Substitutions in a minibinder against a Sporosarcina cupin domain-containing protein

The starting design was an 85-residue minibinder that lay with two helices against a cupin domain-containing protein from an unclassified Sporosarcina. The target sequence may cover only one domain of that protein. All structures and binding effects described here came from computation, not from experiment.

Target sequence: MEKKSLLDYQEFDEKRFTKKNIYTKADSVAFVLNFFPGQEMPAHKHPGMNLTALAIQGNGVFTIDDQETTIMKDELIHCNGNLMIAFKNTSSEKTSIYVILNKADE

Starting design: NEQEEIDREMMILVEIAKKQYEKFVKEAEKNKSKEEKKKLAEKVEIYFENYDELVKDEIEKSPKAKKEFDKLLKQAKSLVKKLLQ

The predicted pose of the binder on its target:
């Protein structure tokens, strides 16, 4: 059994967003993404995985393929990791996103 | 087999970055002032630093993709140097 506080993974950097790994297992990965206002994560994919993203602080805009959606604190997105995903902290607050990637079924 | 599927999936990540690199090269070929070249160099550097942080753990699962991605990172550094000359 492992118990961890998400607060321990909220580390911010003035130059770029941060990604703080919580665990990395063969079929499951968890991390926290941390963004000062205006910082962004470039478009990318997680091939073969399913993505769950929860805003634990702040807010911002995900772009998933061609669709934009705002995520606010305590909101969760679940999507196929083969979709193109990007994020920008469009707010004036610090934003942290908790992410779990799970291996998709064949 | 499973490793071939991992290789194919990780190469998708490399191809995404390669397409962005090609866009940066096209932008760099335009007539630009010294200040515009400096801004573009910063943009290239930030993009690849962010992208590397996002994908490095996944790409390691494929030695083939890792090799191609490291080559691309080296190309991006060369582009930055060229723009700052």
């Amino acid at each position: 059994m492992e118990k961890k506080s998400l607060l321990d993974y909220q580390e911010f950097d003035e130059k770029r967003f941060t990604k703080k790994n919580i665990y990395t297992k063969a079929d499951s990965v968890a991390f926290v993404l941390n963004f000062f206002p205006g910082q962004e994560m470039p478009a990318h994919k997680h091939p073969g995985m399913n993505l769950t993203a929860l805003a634990i602080q702040g807010n911002g805009v995900f772009t998933i393929d061609d669709q934009e959606t705002t995520i606010m604190k305590d909101e969760l997105i679940h999507c196929n990791g083969n979709l193109m995903i990007a994020f920008k902290n469009t707010s004036s607050e610090k934003t942290s996103i908790y992410v779990i990637l799970n291996k998709a079924d064949e | 087999n499973e490793q071939e599927e991992i290789d194919r999936e990780m190469m998708i990540l490399v191809e995404i970055a390669k397409k962005q690199y090609e866009k940066f090269v096209k932008e760099a070929e335009k007539n630009k002032s010294k200040e515009e070249k400096k801004k573009l160099a910063e943009k290239v550097e930030i993009y690849f630093e962010n992208y590397d942080e996002l994908v490095k753990d996944e790409i390691e699962k494929s030695p083939k993709a890792k090799k191609e991605f490291d080559k691309l990172l080296k190309q991006a550094k060369s582009l930055v140097k060229k723009l700052l000359q």

On the binder's first helix, Glu9, Ile12, Leu13 and Ile16 rested against a patch formed by target Lys45, Pro47 and Met84. On its second helix, Tyr47, Asn50, Tyr51 and Leu54 covered target Phe17, Met41, Pro42 and His44. That helix also made polar links, from Glu49 to target Arg16, the Leu54 backbone to Lys19, Asp57 to Asn21, and Glu58 to His46. Each trial made one substitution in the parent, meaning the best design at that point, and was compared with it.

Trial 1. E58F replaced the second-helix glutamate that hydrogen-bonded to target His46. Predicted affinity was essentially unchanged, and the parent was kept. The phenylalanine lay against target Val29, His46 and Leu101, so new nonpolar contact may have roughly offset the lost bond.

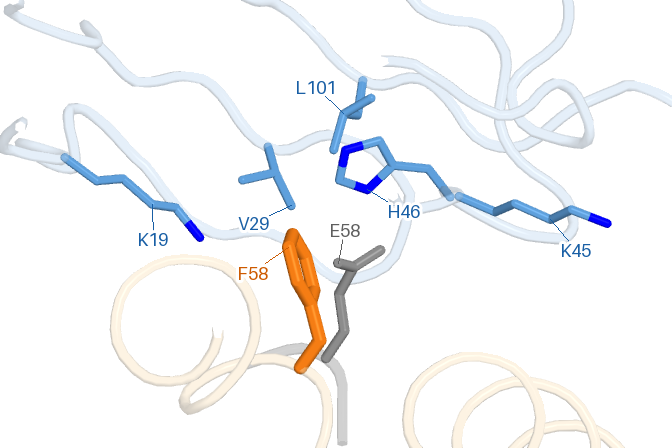
E58F near target Val29, His46 and Leu101, with the old side chain gray, the new one orange and target residues blue. Each close-up shows one of several predicted models, with close polar atoms joined by dashes; the text follows the consensus of the predictions, so the two can differ.

Trial 2. E53Q removed the charge from a second-helix residue that only grazed target Lys19. The variant was predicted to bind about as tightly as the parent and was not adopted. Gln53 hydrogen-bonded to the backbone of target Phe17 and Lys19 and packed along Phe17, Thr18 and Lys19. Why these added contacts brought no gain was unclear.

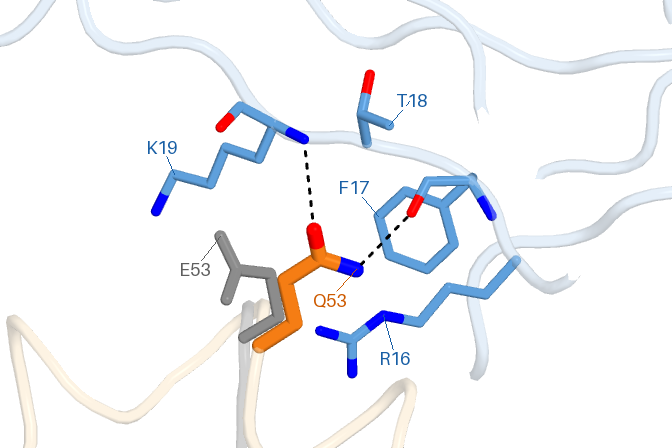
E53Q beside target Arg16, Phe17, Thr18 and Lys19.

Trial 3. E2R reversed a charge at the start of the first helix, where the glutamate brushed target Lys103. Predicted affinity held steady, and the parent stood. The arginine put a positive charge near that lysine, but flexible side chains at the edge of an interface can probably accommodate such a pairing.

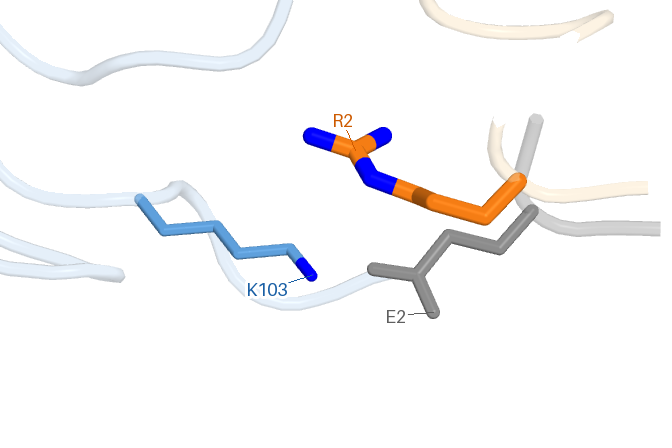
E2R near target Lys103.

Trial 4. I16S put a small polar residue in place of the first-helix isoleucine that sat against target Lys45 and Met84. Predicted affinity fell, and the substitution was dropped. Serine made no lasting contact, and the binder's Glu9 and Leu13 lost their packing too, although its Glu53 gained contact with target Phe17. The isoleucine's nonpolar bulk seemed to help seat the first helix.

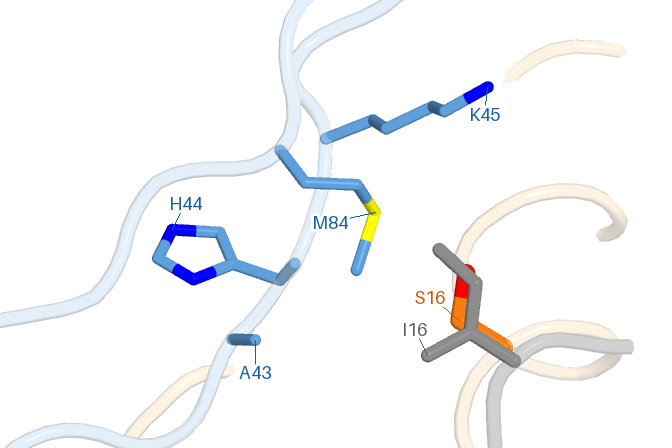
I16S facing target Ala43, His44, Lys45 and Met84.

Trial 5. E58I exchanged the hydrogen-bonding partner of target His46 for a branched hydrocarbon. There was no real change in predicted affinity, so Glu58 stayed. Ile58 found no consistent partner, and binder Leu13 lost target Lys45 and Pro47. Meanwhile, binder Asn50 bonded to the backbone of target Glu40, and Glu53 met target Phe17. Together with E58F, this suggested that the bond to His46 was dispensable.

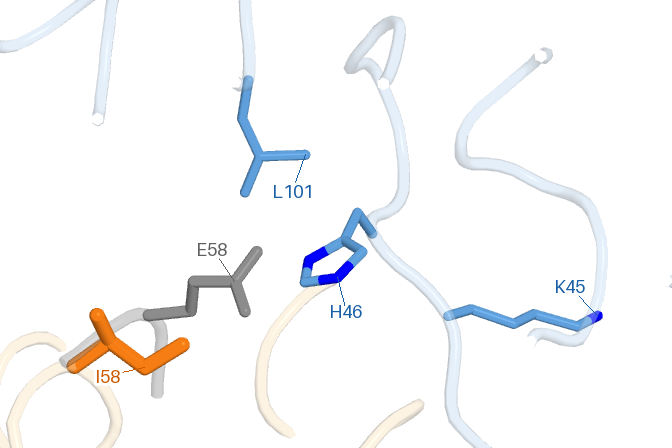
E58I near target Lys45, His46 and Leu101.

Trial 6. I16Y introduced an aromatic ring where isoleucine had touched target Lys45 and Met84. This design was predicted to bind more weakly and was set aside. Tyrosine kept Met84 but traded Lys45 for Ala43. Since serine had also lowered predicted affinity, the site probably favored isoleucine's particular size and nonpolar shape.

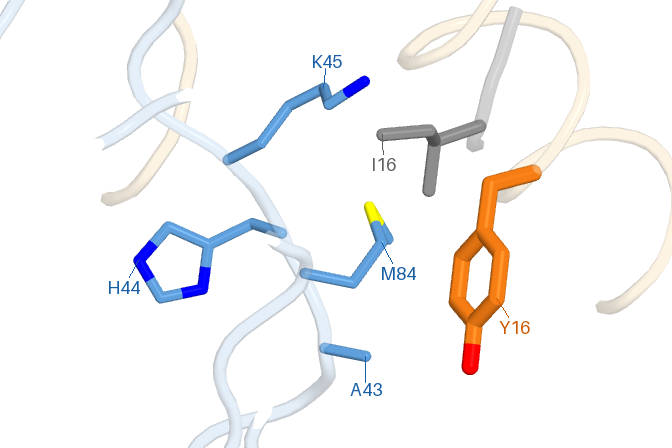
I16Y facing target Ala43, His44, Lys45 and Met84.

Trial 7. E49Q neutralized the second-helix glutamate that formed a salt bridge with target Arg16. Predicted affinity stayed level, and the parent was retained. Glutamine made only glancing contact with the arginine. The bridge apparently contributed little, as is common when water competes for both charges.

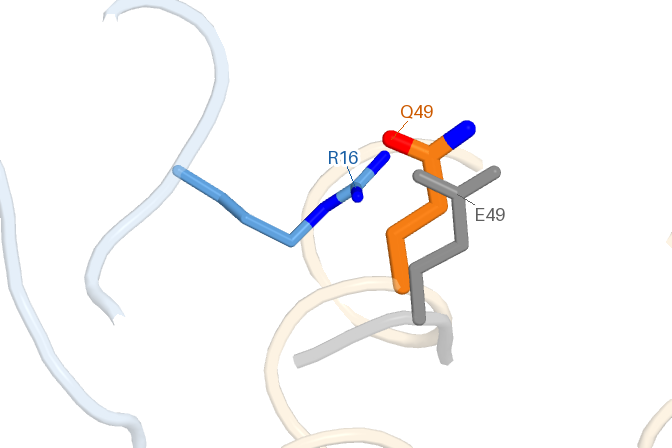
E49Q beside target Arg16.

Trial 8. L54Y enlarged the second-helix leucine that nestled among target Phe17, Met41, Pro42 and His44, its backbone bonded to Lys19. Predicted affinity decreased, so Leu54 was kept. The tyrosine gave up Pro42 but added packing on target Lys19, Phe31, Leu33 and His46, plus hydrogen bonds to His44 and His46. Elsewhere, binder Asn50 and Glu53 picked up contacts, while Leu13 lost its packing and Glu58 its hydrogen bond. The ring may have reached deeper at the expense of the fit around it.

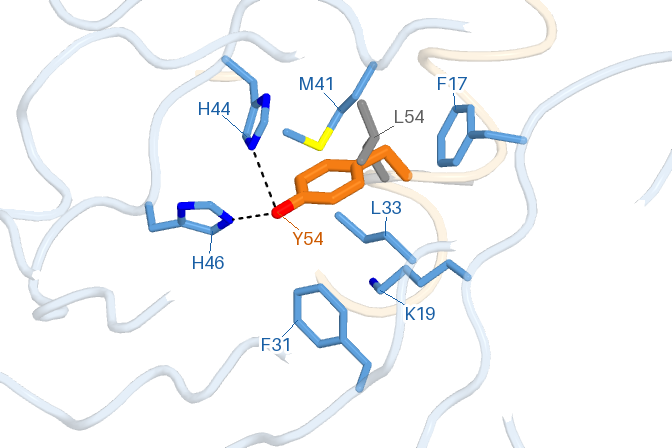
L54Y among target Phe17, Lys19, Phe31, Leu33, Met41, His44 and His46.

Trial 9. N50Y placed a ring on the second helix where asparagine lay against target Phe17 and Pro42. The result was a fall in predicted affinity, and the parent remained. Tyrosine preserved both contacts, packed on target Arg16 and bonded to the backbone of Lys15, while binder Glu49 also packed on Arg16. These additions did not account for the fall, though the space may have been too tight for a ring.

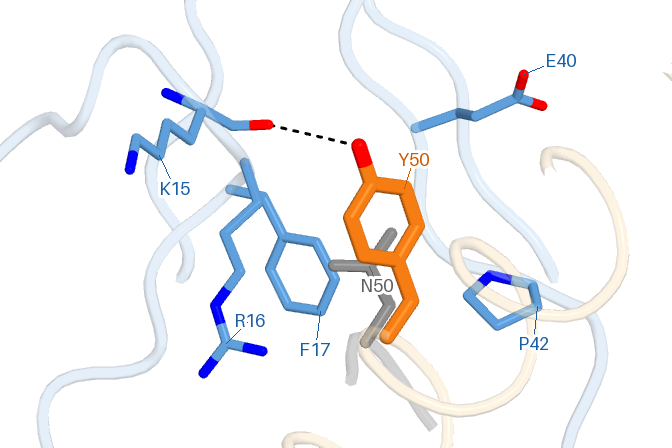
N50Y near target Lys15, Arg16, Phe17 and Pro42.

Trial 10. N50W substituted tryptophan for the same asparagine, next to target Phe17 and Pro42. Predicted affinity fell sharply, and the variant was discarded. The binder could not be placed reliably on the target, so no contacts could be assigned. A greater loss with a larger ring was consistent with crowding.

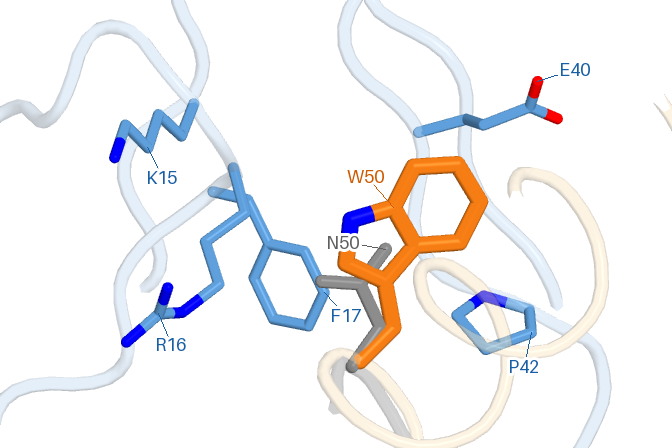
N50W near target Arg16, Phe17, Glu40 and Pro42.

Trial 11. D57Y replaced the second-helix aspartate that hydrogen-bonded to target Asn21. The variant was predicted to bind more weakly, and Asp57 stayed. Tyrosine leaned on Asn21 without bonding to it. A short acidic side chain probably suited this polar spot, near target Lys19, better than a bulky neutral one.

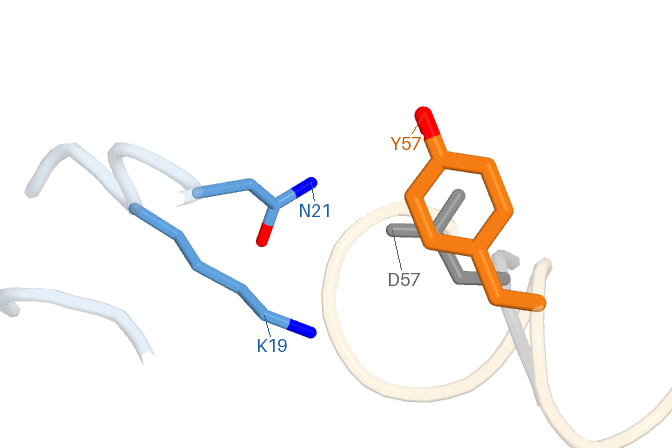
D57Y beside target Lys19 and Asn21.

Trial 12. E53D shortened by one carbon the glutamate that skimmed target Lys19. Predicted affinity increased, and this design became the parent. Asp53 formed a salt bridge with target Arg16 and a backbone hydrogen bond with Lys19. In addition, binder Glu49 packed on Arg16 and Asn50 hydrogen-bonded to it. Neither glutamate nor glutamine had bridged to Arg16 from here, so the shorter acid probably held its charge in a better position and helped organize the neighboring contacts.

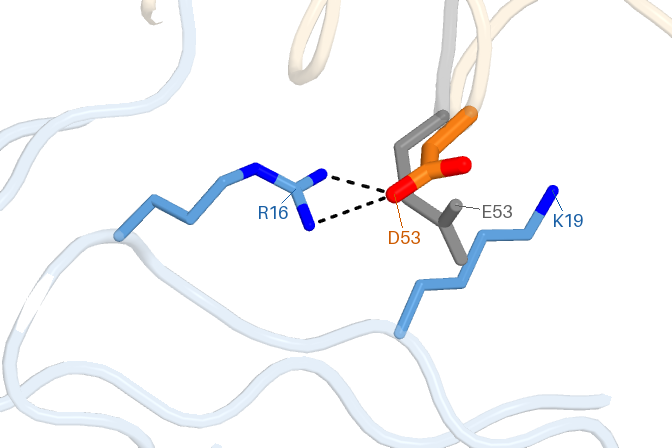
E53D beside target Arg16 and Lys19.

Trial 13. N50S, made in the parent carrying E53D, trimmed the asparagine that now bonded to target Arg16 as well as touching Phe17 and Pro42. Predicted affinity rose, and the design with both substitutions became the parent. Serine made the same contacts, so these alone did not explain the rise. Given the tyrosine and tryptophan results, a smaller side chain plausibly eased a tight fit while keeping the hydrogen bond.

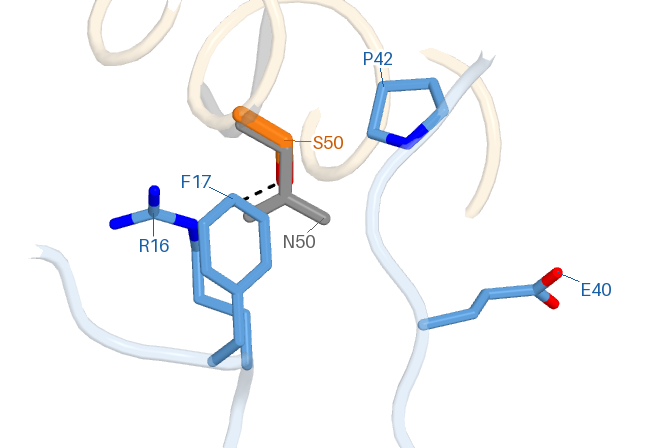
N50S near target Arg16, Phe17, Glu40 and Pro42.

Trial 14. E9K reversed the charge of a first-helix residue resting on target Pro47. Predicted affinity hardly moved, and the substitution was not carried forward. Lysine still packed on the proline, although binder Met10 no longer did. The contact at position 9 likely relied on the hydrocarbon stem that both residues have, whatever their charge.

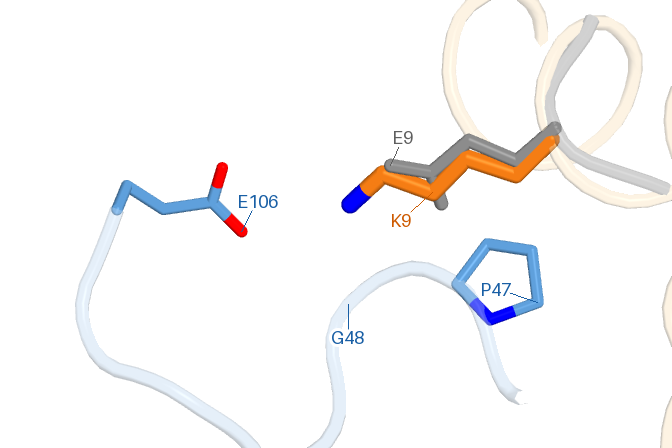
E9K near target Pro47, Gly48 and Glu106.

Trial 15. Y51F removed the hydroxyl from the second-helix tyrosine lying against target His44. Binding was predicted to be much the same, leaving the parent in place. Phenylalanine maintained the contact, which suggested that the ring did the packing and the hydroxyl added little.

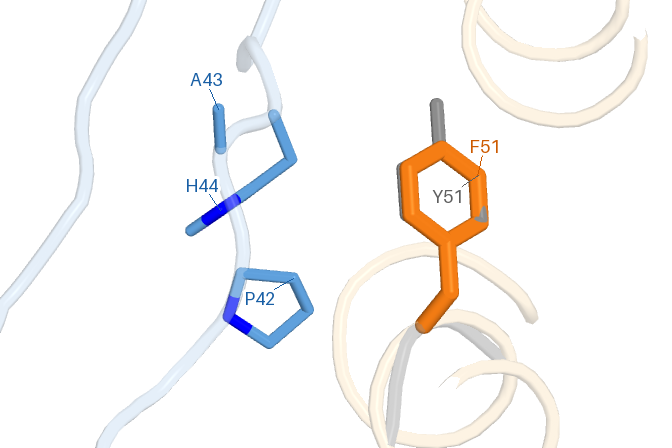
Y51F beside target Pro42, Ala43 and His44.

Trial 16. E2L put a nonpolar residue at the start of the first helix, where the parent's glutamate had no persistent contact with the target. Predicted affinity was effectively the same, and Glu2 was retained. Leucine also found no partner, presumably because the position lay outside the interface.

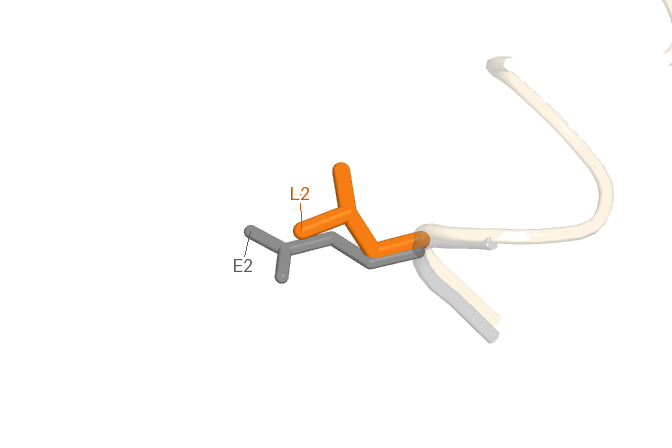
E2L, with no target residue close enough to be drawn.

The best design overall was E53D+N50S. It had a confidently modelled interface and was predicted to bind far more tightly than the starting design.

Final design: NEQEEIDREMMILVEIAKKQYEKFVKEAEKNKSKEEKKKLAEKVEIYFESYDDLVKDEIEKSPKAKKEFDKLLKQAKSLVKKLLQ

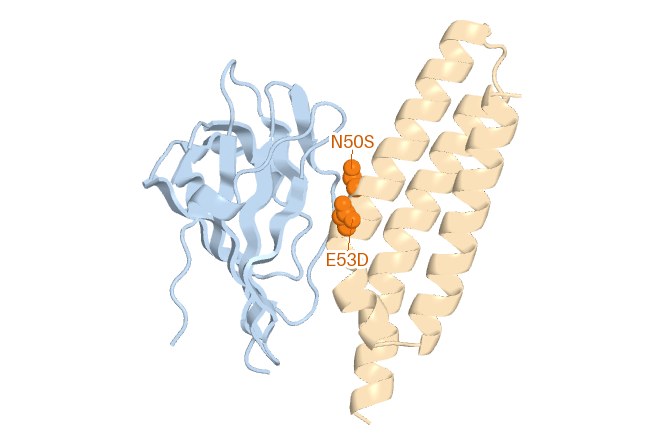
The whole final complex, with the target pale blue, the binder pale orange and the side chains that differ from the start as orange spheres.

For this target, the predictions favored a close fit with compact side chains. On the binder's second helix, that meant a short acid at position 53 to pair with target Arg16, and a small polar residue at 50 to bond to the same arginine while fitting against Phe17 and Pro42. Serine was tested only alongside Asp53, so its benefit alone remained unknown. Leucine was preferred to tyrosine at 54, over target Phe17, Met41, Pro42 and His44, and either ring tried at 51 served against His44. Aspartate was preferred to tyrosine at 57, although its bond to target Asn21 was not evident in the final model.

On the first helix, the predictions favored a medium-sized nonpolar residue, isoleucine, at 16 against target Lys45 and Met84. Binder Leu13 packed nearby on Lys45 and Pro47 but was never varied. Positions 2, 9, 49 and 58 tolerated the substitutions tried. The changes to avoid were serine at 16 and bulky aromatics at 16, 50, 54 and 57, which lowered predicted affinity even where they added contacts.